Binding a Miniprotein to Heptose Bisphosphate Phosphatase

The target was D,D-heptose 1,7-bisphosphate phosphatase from Desulfurellales, a bacterial enzyme that removes a phosphate from a seven-carbon sugar. Its binding site consisted mainly of loops and helices, where tyrosines lay among charged and polar side chains.

Target sequence: MKAVFLDRDGTIIEDVNYLSRLKDIRLIDKAKEALEIFKENGFKIIVVSNQSGVGRGYFSSDFVKEANDIINRMVDGLIDGFYFCPHLPEDNCSCRKPKTGMVDAAIRDFNLSKEGSFVIGDKESDVELGINAGIEPVLILTGYGKKYKDSTKANLIFENIYEAAKWICQKGSME

Starting binder, a miniprotein of 78 residues: QSPFEKLTKEEGELLPKVKVAFGLGQPLSKEDRAKVEKLMKKYGMKNAEELQAFIDRFLKEYSEDQIDNFPSGSFQVQ

Here is the predicted structure of the unmutated complex.
Amino acid sequence: MKAVFLDRDGTIIEDVNYLSRLKDIRLIDKAKEALEIFKENGFKIIVVSNQSGVGRGYFSSDFVKEANDIINRMVDGLIDGFYFCPHLPEDNCSCRKPKTGMVDAAIRDFNLSKEGSFVIGDKESDVELGINAGIEPVLILTGYGKKYKDSTKANLIFENIYEAAKWICQKGSME
Amino acid sequence: QSPFEKLTKEEGELLPKVKVAFGLGQPLSKEDRAKVEKLMKKYGMKNAEELQAFIDRFLKEYSEDQIDNFPSGSFQVQ
């Protein structure tokens, strides 16, 4: 079973930095359509996010879960799983991106294949997550992505998740 | 070249804390207010509007990952 491992902030929803109010949740344009394309093409859709605001005391893990539930309702339940890391770098956890702990857990929970899967995000830590996990990294230029465009290790770069979904799913049929 | 290159790690971490507190309508602690006042004096900021603009510029330039992953010293412009 192949998957897309997606960042949340700057990839699916607008990045408002330390999202702490449910009323500030905004889908990025055509994000839902991108998820529909992935689902129609046999991908599990897994969201993996660093939420250091929990470790910093800005908001609770329960708030993060509630925000994620709202996001999934906004996309008609297309997201199969959410994983988030509540830690600070000083905590030396195994889950904070670009460490692979969240991806490893999702692979076990959903019996996923690394072959044919992608890691997609707007930050270089998402690209490094893909590299560290042995999964193809994709940089998108929403959120913070433009700041990494010229320095990224990703070979695949797209304007947004919708353009990434079209390319990935069209490439599979033509390659 | 960036005004943010002279921020300490503590100052850089303070800025998102202030943003969250303001967004939630929550007061800062006395300790955090004192830190904010020192920061405003360091950068010549005179009111809450100038502080908010400074924070917005900072968060436009520095992602949460960059703030979290630079263990000491100044922030770097990408």

All structures were computed models, and all outcomes were predictions drawn from them, not measurements. Each variant was made from the best design so far, called the reference, and compared with it.

The mutation V20M, in helix 1 of the binder, had an unfavorable predicted effect on binding. Val20 had rested against target Tyr58, whereas the longer methionine also reached target Tyr18, Leu19, Ser20 and Phe59. Elsewhere, hydrogen bonds to target Arg21, Ser125 and Tyr144 disappeared, suggesting that the extra bulk was accommodated at the expense of the wider interface. Valine was retained.

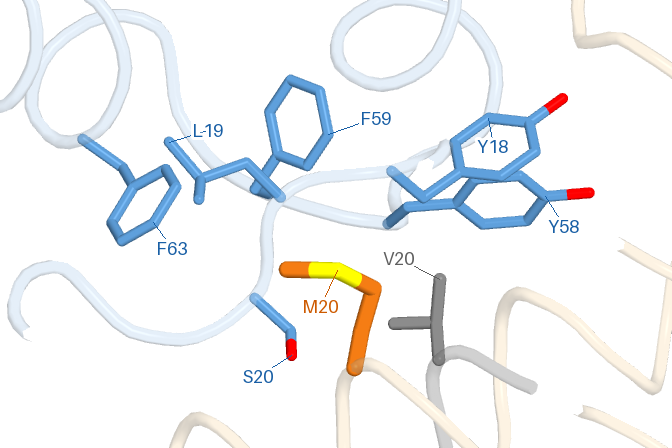
V20M is shown with the old side chain in gray, the new one in orange, and target Tyr18, Leu19, Ser20, Tyr58, Phe59 and Phe63 in blue. Dashes in these pictures mark polar contacts in a single prediction; the description keeps to bonds found in a majority of the models.

Against the reference, Y62R was predicted to bind worse. Binder Tyr62, in the loop between helices 3 and 4, had only grazed target Tyr144. With arginine there, the binder could not be placed reliably on the target, so no particular contact could be blamed. The mutation was dropped.

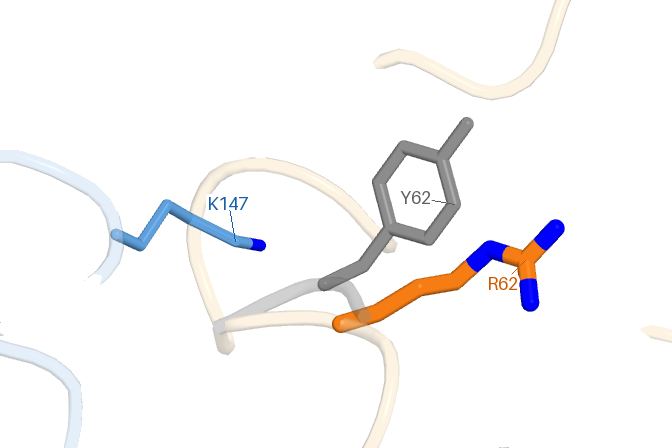
Y62R is shown with target Lys147.

Carrying S63Q, the binder was expected to interact more weakly than the reference did. Ser63, in the same loop, had lain against target Tyr144. The longer glutamine may have lacked room, but the modeled complex was too uncertain to show this. Serine stayed.

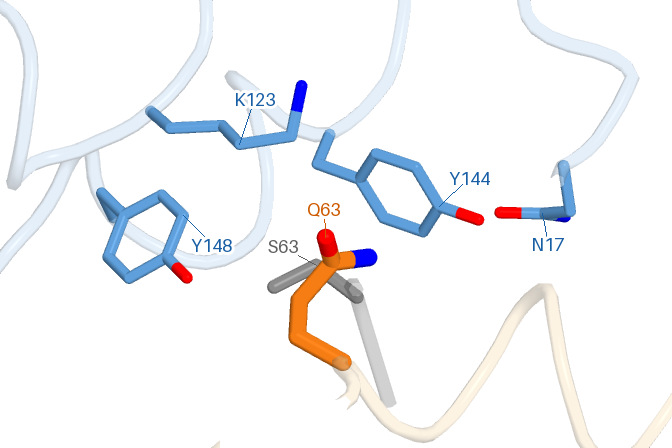
S63Q is shown with target Asn17, Lys123, Tyr144 and Tyr148.

The complex bearing K17M was predicted to be about as tight as the reference. Both lysine and methionine at this helix 1 position leaned on target Tyr58, which suggested that the contact relied on the nonpolar stretch of the side chain more than on its charge. The reference was unchanged.

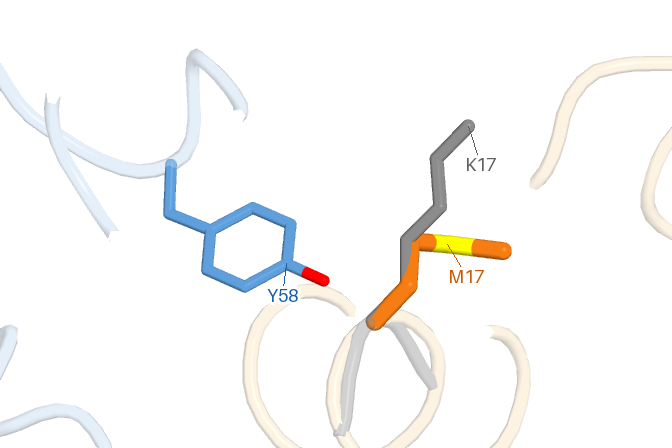
K17M is shown with target Tyr58.

For predicted binding, N69Y in helix 4 was detrimental. Binder Asn69 had brushed target Pro89 and Arg96, while tyrosine found no lasting partner. Binder Glu64 traded its hydrogen bond to the backbone of target Tyr18 for contacts with target Ser52 and Arg96, and binder Glu13 lost its salt bridge to target Arg56. The ring apparently disturbed the polar network without contributing to it, and it was not kept.

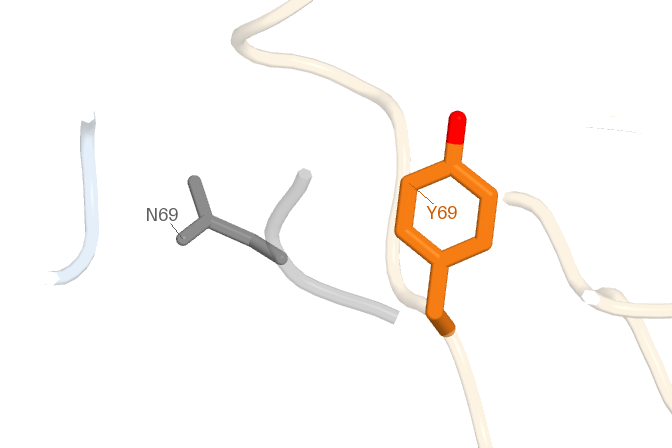
N69Y is shown with the old binder laid onto the new pose and no target residue near enough to draw.

The computed effect of L59F, in helix 3, was favorable. Binder Leu59 had touched target Asn17 and made a backbone hydrogen bond to target Tyr144. Phenylalanine preserved both contacts and also reached target Tyr18, so its broad ring probably buried more surface without displacing the backbone. This variant became the reference.

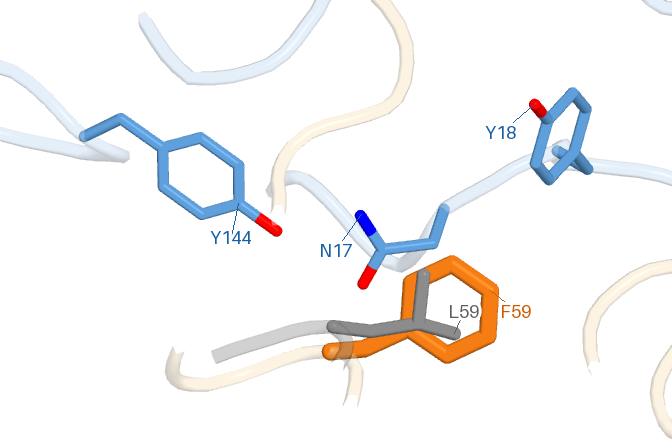
L59F is shown with target Asn17, Tyr18 and Tyr144.

Compared with that reference, G23T/L24Q in helix 1 was predicted to bind better. Binder Gly23 had offered target Arg21 a backbone hydrogen bond, whereas threonine packed against that residue. Binder Leu24 had only skimmed the target, but glutamine settled onto target Ser20. Binder Lys19 lost a hydrogen bond to the backbone of target Asn17. Polar side chains able to pack plausibly suited this polar target loop, although their separate contributions were unknown. Both were carried forward.

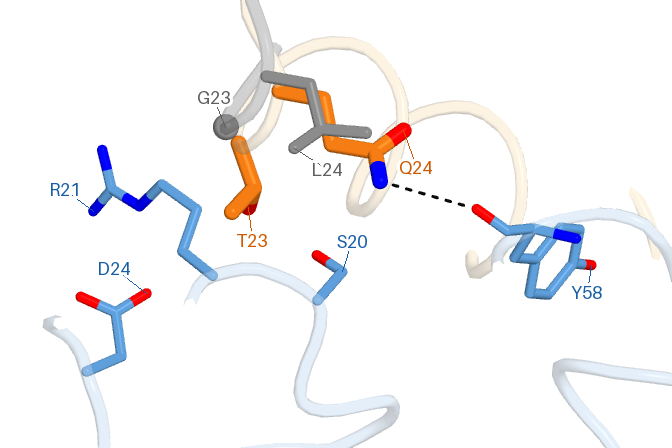
G23T/L24Q is shown with target Ser20, Arg21, Asp24 and Tyr58.

With F59N/N69F, the binder formed a far weaker predicted interaction than the reference. Binder Asn59 hydrogen-bonded to target Asn17 but gave up the packing on target Tyr18. Binder Phe69 came to rest on target Pro89, and the whole binder shifted. Both removing a ring at position 59 and adding one at 69 were plausible causes, given the earlier variants. Neither mutation was kept.

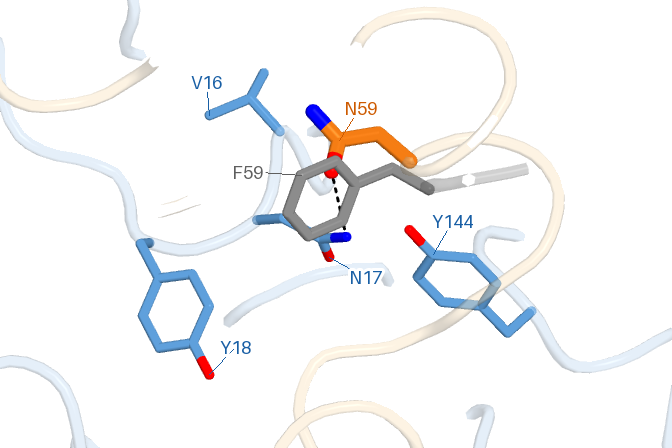
F59N is shown with target Val16, Asn17, Tyr18 and Tyr144.

The modeled complex with P16N/K17M, both in helix 1, was likely looser than the reference. Like Pro16, the new asparagine lay against target Tyr18 and Tyr58, and it added a hydrogen bond to the former. Binder Met17 retained little of the lysine's contact with target Tyr58. Since K17M alone had been neutral in an earlier background, suspicion fell on the loss of proline, whose compact ring often fits well against aromatic faces. The pair was discarded.

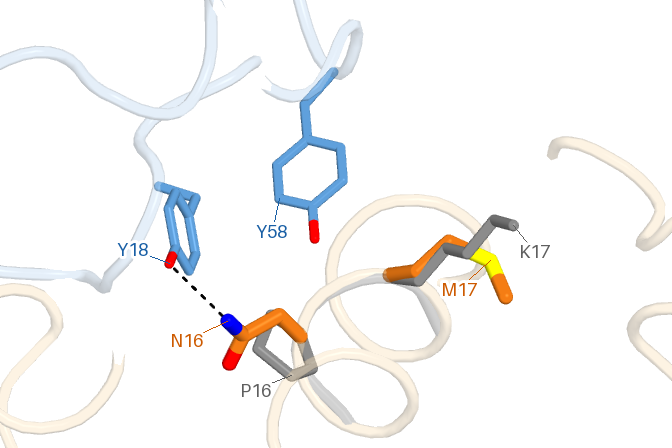
P16N/K17M is shown with target Tyr18 and Tyr58.

For binding to the target, E13D in helix 1 was predicted to be beneficial. Binder Glu13 had paired with target Arg56 in the starting design, but in the current reference it only grazed target Tyr58. Aspartate restored the salt bridge, perhaps because its shorter side chain held the same charge in a better position. It joined the reference.

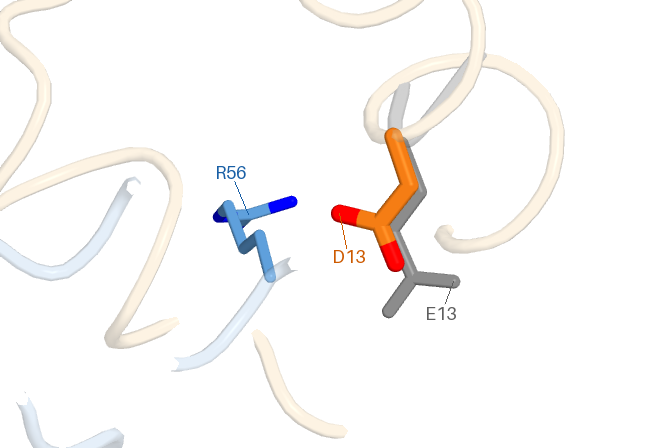
E13D is shown with target Arg56.

The predicted effect of P16L was strongly unfavorable. Leucine kept the proline's contacts with target Tyr18 and Tyr58 and extended to target Arg56, while binder Lys17 came away from target Tyr58. Variants with a polar and a nonpolar replacement had now both fared poorly, implying that proline's shape or its influence on helix 1 mattered more than hydrophobicity. Proline remained.

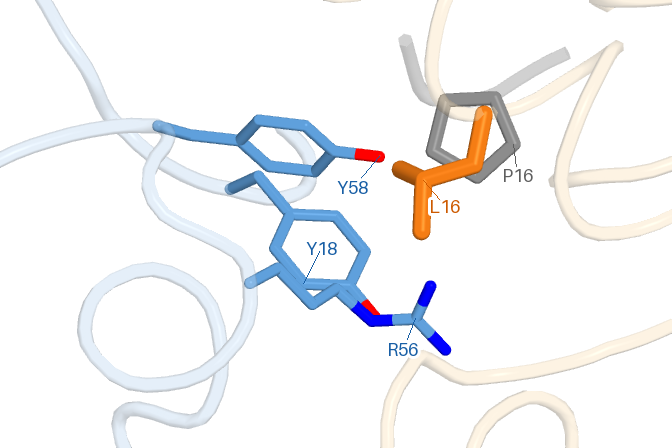
P16L is shown with target Tyr18, Arg56 and Tyr58.

Set against the reference, E31K/P71I was roughly equivalent in computed binding. Position 31, in helix 2, had no persistent contact with the target with either charge. In helix 4, Ile71 just reached target Arg56, where proline had made no stable contact, and Ser72 met target Pro89. Binder Val20 and Asp68 lost packing on target Tyr18 and Arg96, respectively, possibly offsetting those gains. The reference stood.

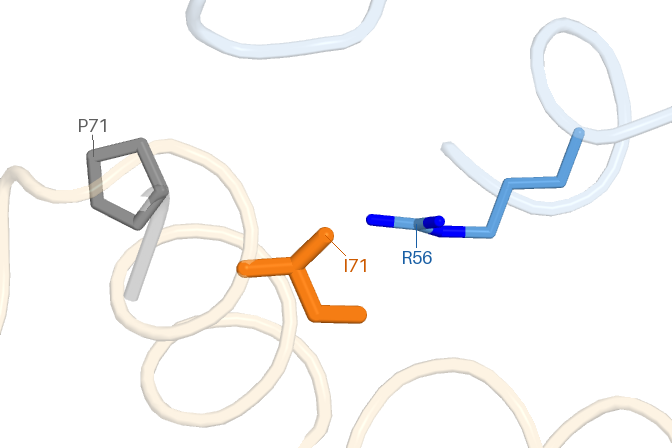
P71I, from the E31K/P71I variant, is shown with target Arg56.

Carrying Q24M/E64L, the binder was predicted to hold the target far more weakly than the reference did. Binder Met24 touched target Ser20 just as glutamine had. In helix 4, Leu64 still lay on target Asn17 and Tyr18 and removed a negative charge from beside target Asp15, but it lacked the glutamate's hydrogen bond to the backbone of target Tyr18. Salt bridges from binder Asp13 to target Arg56 and from binder Asp65 to target Arg96 also vanished. Glu64 may have helped align these polar contacts, though neither mutation was tested alone. Both were dropped.

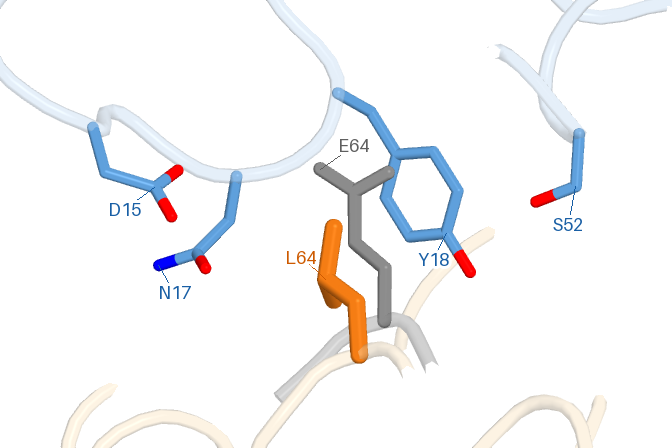
E64L is shown with target Asp15, Asn17, Tyr18 and Ser52.

With P71I alone, the modeled complex was likely no tighter or looser than the reference. Isoleucine again made only glancing contact with target Arg56, and binder Ser72 again met target Pro89. These contacts seemed to be worth little, and the reference was left as it was.

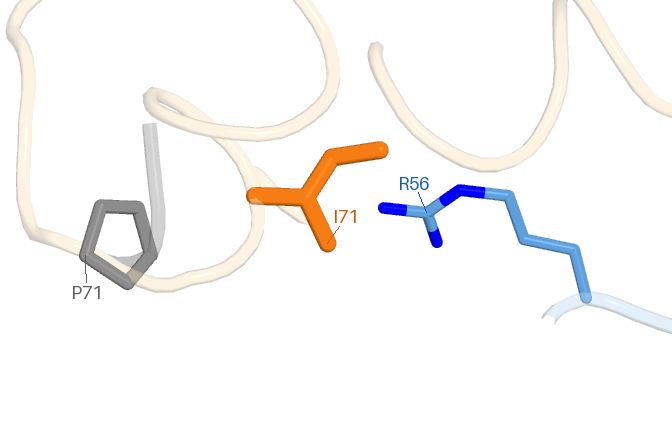
P71I is shown with target Arg56.

In the prediction, P71I/V77L was beneficial for binding. Binder Ile71 and Ser72 behaved as before, and neither valine nor leucine at position 77, in the binder's tail, engaged the target consistently. Target Lys147 exchanged a hydrogen bond with binder Gln66 for a salt bridge with binder Glu61, and binder Asp68 lost its packing on target Arg96. Because P71I alone was neutral, the gain pointed to V77L, by itself or together with isoleucine, although no direct contact explained it. Both mutations entered the reference.

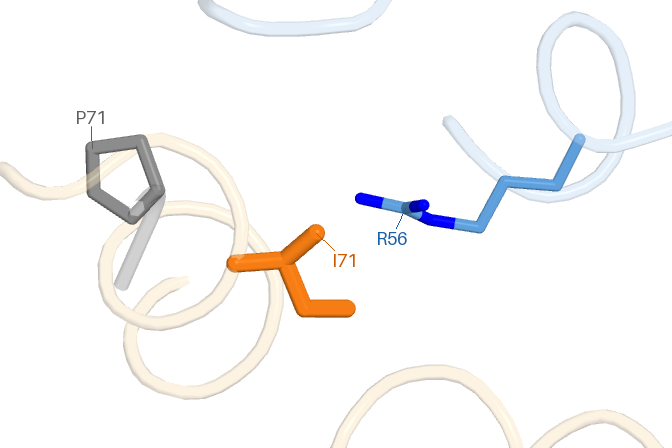
P71I, from the P71I/V77L variant, is shown with target Arg56.

The computed effect of S63Y/S72P was strongly unfavorable. Binder Ser63 had fitted against target Lys123 and Tyr144, whereas tyrosine lay across target Tyr144, Lys147 and Tyr148, and the salt bridge from binder Glu61 to target Lys147 was lost. Binder Pro72 gave up the serine's contact with target Pro89. Crowding at the loop, distortion of helix 4 by proline, or both could have been responsible. The two serines were retained.

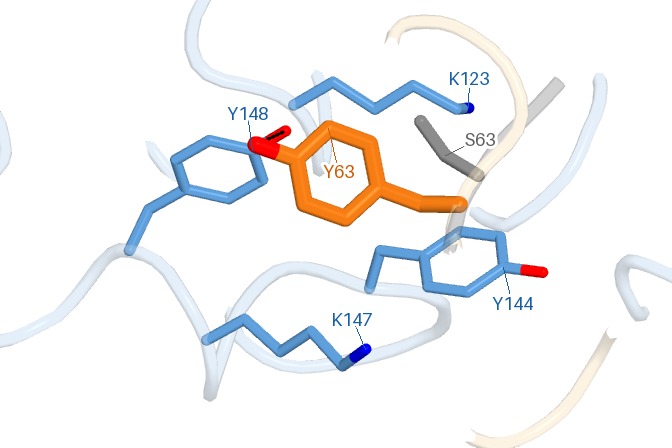
S63Y is shown with target Lys123, Tyr144, Lys147 and Tyr148.

Relative to the current reference, Y62R was predicted to bind worse. Both tyrosine and arginine made a backbone hydrogen bond to target Tyr144, so the cost was probably indirect. Although binder Asp13 gained a hydrogen bond to target Tyr58, binder Val20, Glu61 and Asp65 lost contacts with target Tyr18, Lys147 and Asn50, respectively. Binder Glu64 also came near the like-charged target Asp9. Tyrosine stayed.

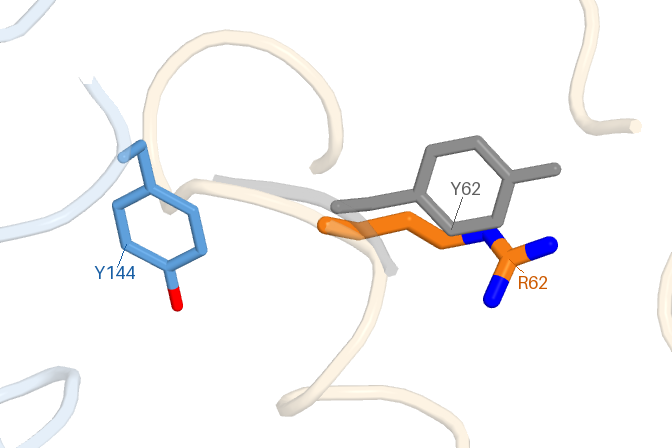
Y62R is shown with target Tyr144.

The best design overall carried E13D/G23T/L24Q/L59F/P71I/V77L. It was predicted to bind far better than the starting binder, and its interface was modeled with confidence.

Final sequence: QSPFEKLTKEEGDLLPKVKVAFTQGQPLSKEDRAKVEKLMKKYGMKNAEELQAFIDRFFKEYSEDQIDNFISGSFQLQ

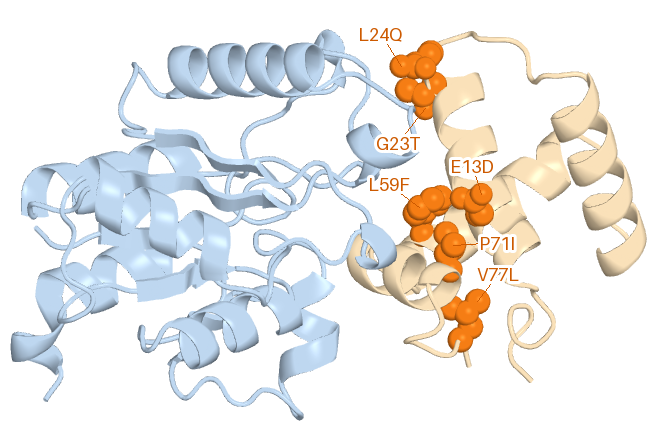
The whole final complex is shown with the target in pale blue, the binder in pale orange and the side chains that differ from the start as orange spheres.

Taken together, the predictions favored a binder that fitted closely around target Tyr18 and Tyr58, with compact Pro16 and Val20 in helix 1 and an aromatic ring at position 59. Binder Thr23 and Gln24, as a pair, suited the target loop at Ser20 and Arg21. Acidic binder residues carried much of the polar interface: Asp13 paired with target Arg56, Asp65 with target Arg96, Asp68 with both, and Glu61 with target Lys147, while Glu64 hydrogen-bonded to the backbone of target Tyr18. Beside target Tyr144, the models preferred a binder loop with tyrosine at position 62 and a small serine at 63. Binder Leu77 was favored in the company of Ile71, for reasons that remained unclear.

The predictions disfavored replacing binder Pro16, lengthening the side chains at 20 or 63, placing arginine at 62, or putting an aromatic ring at 69. Double mutants also cautioned against giving up binder Phe59 or Glu64. Touching more of the target was not enough in itself, since several larger side chains did so while established contacts were lost and predicted binding weakened.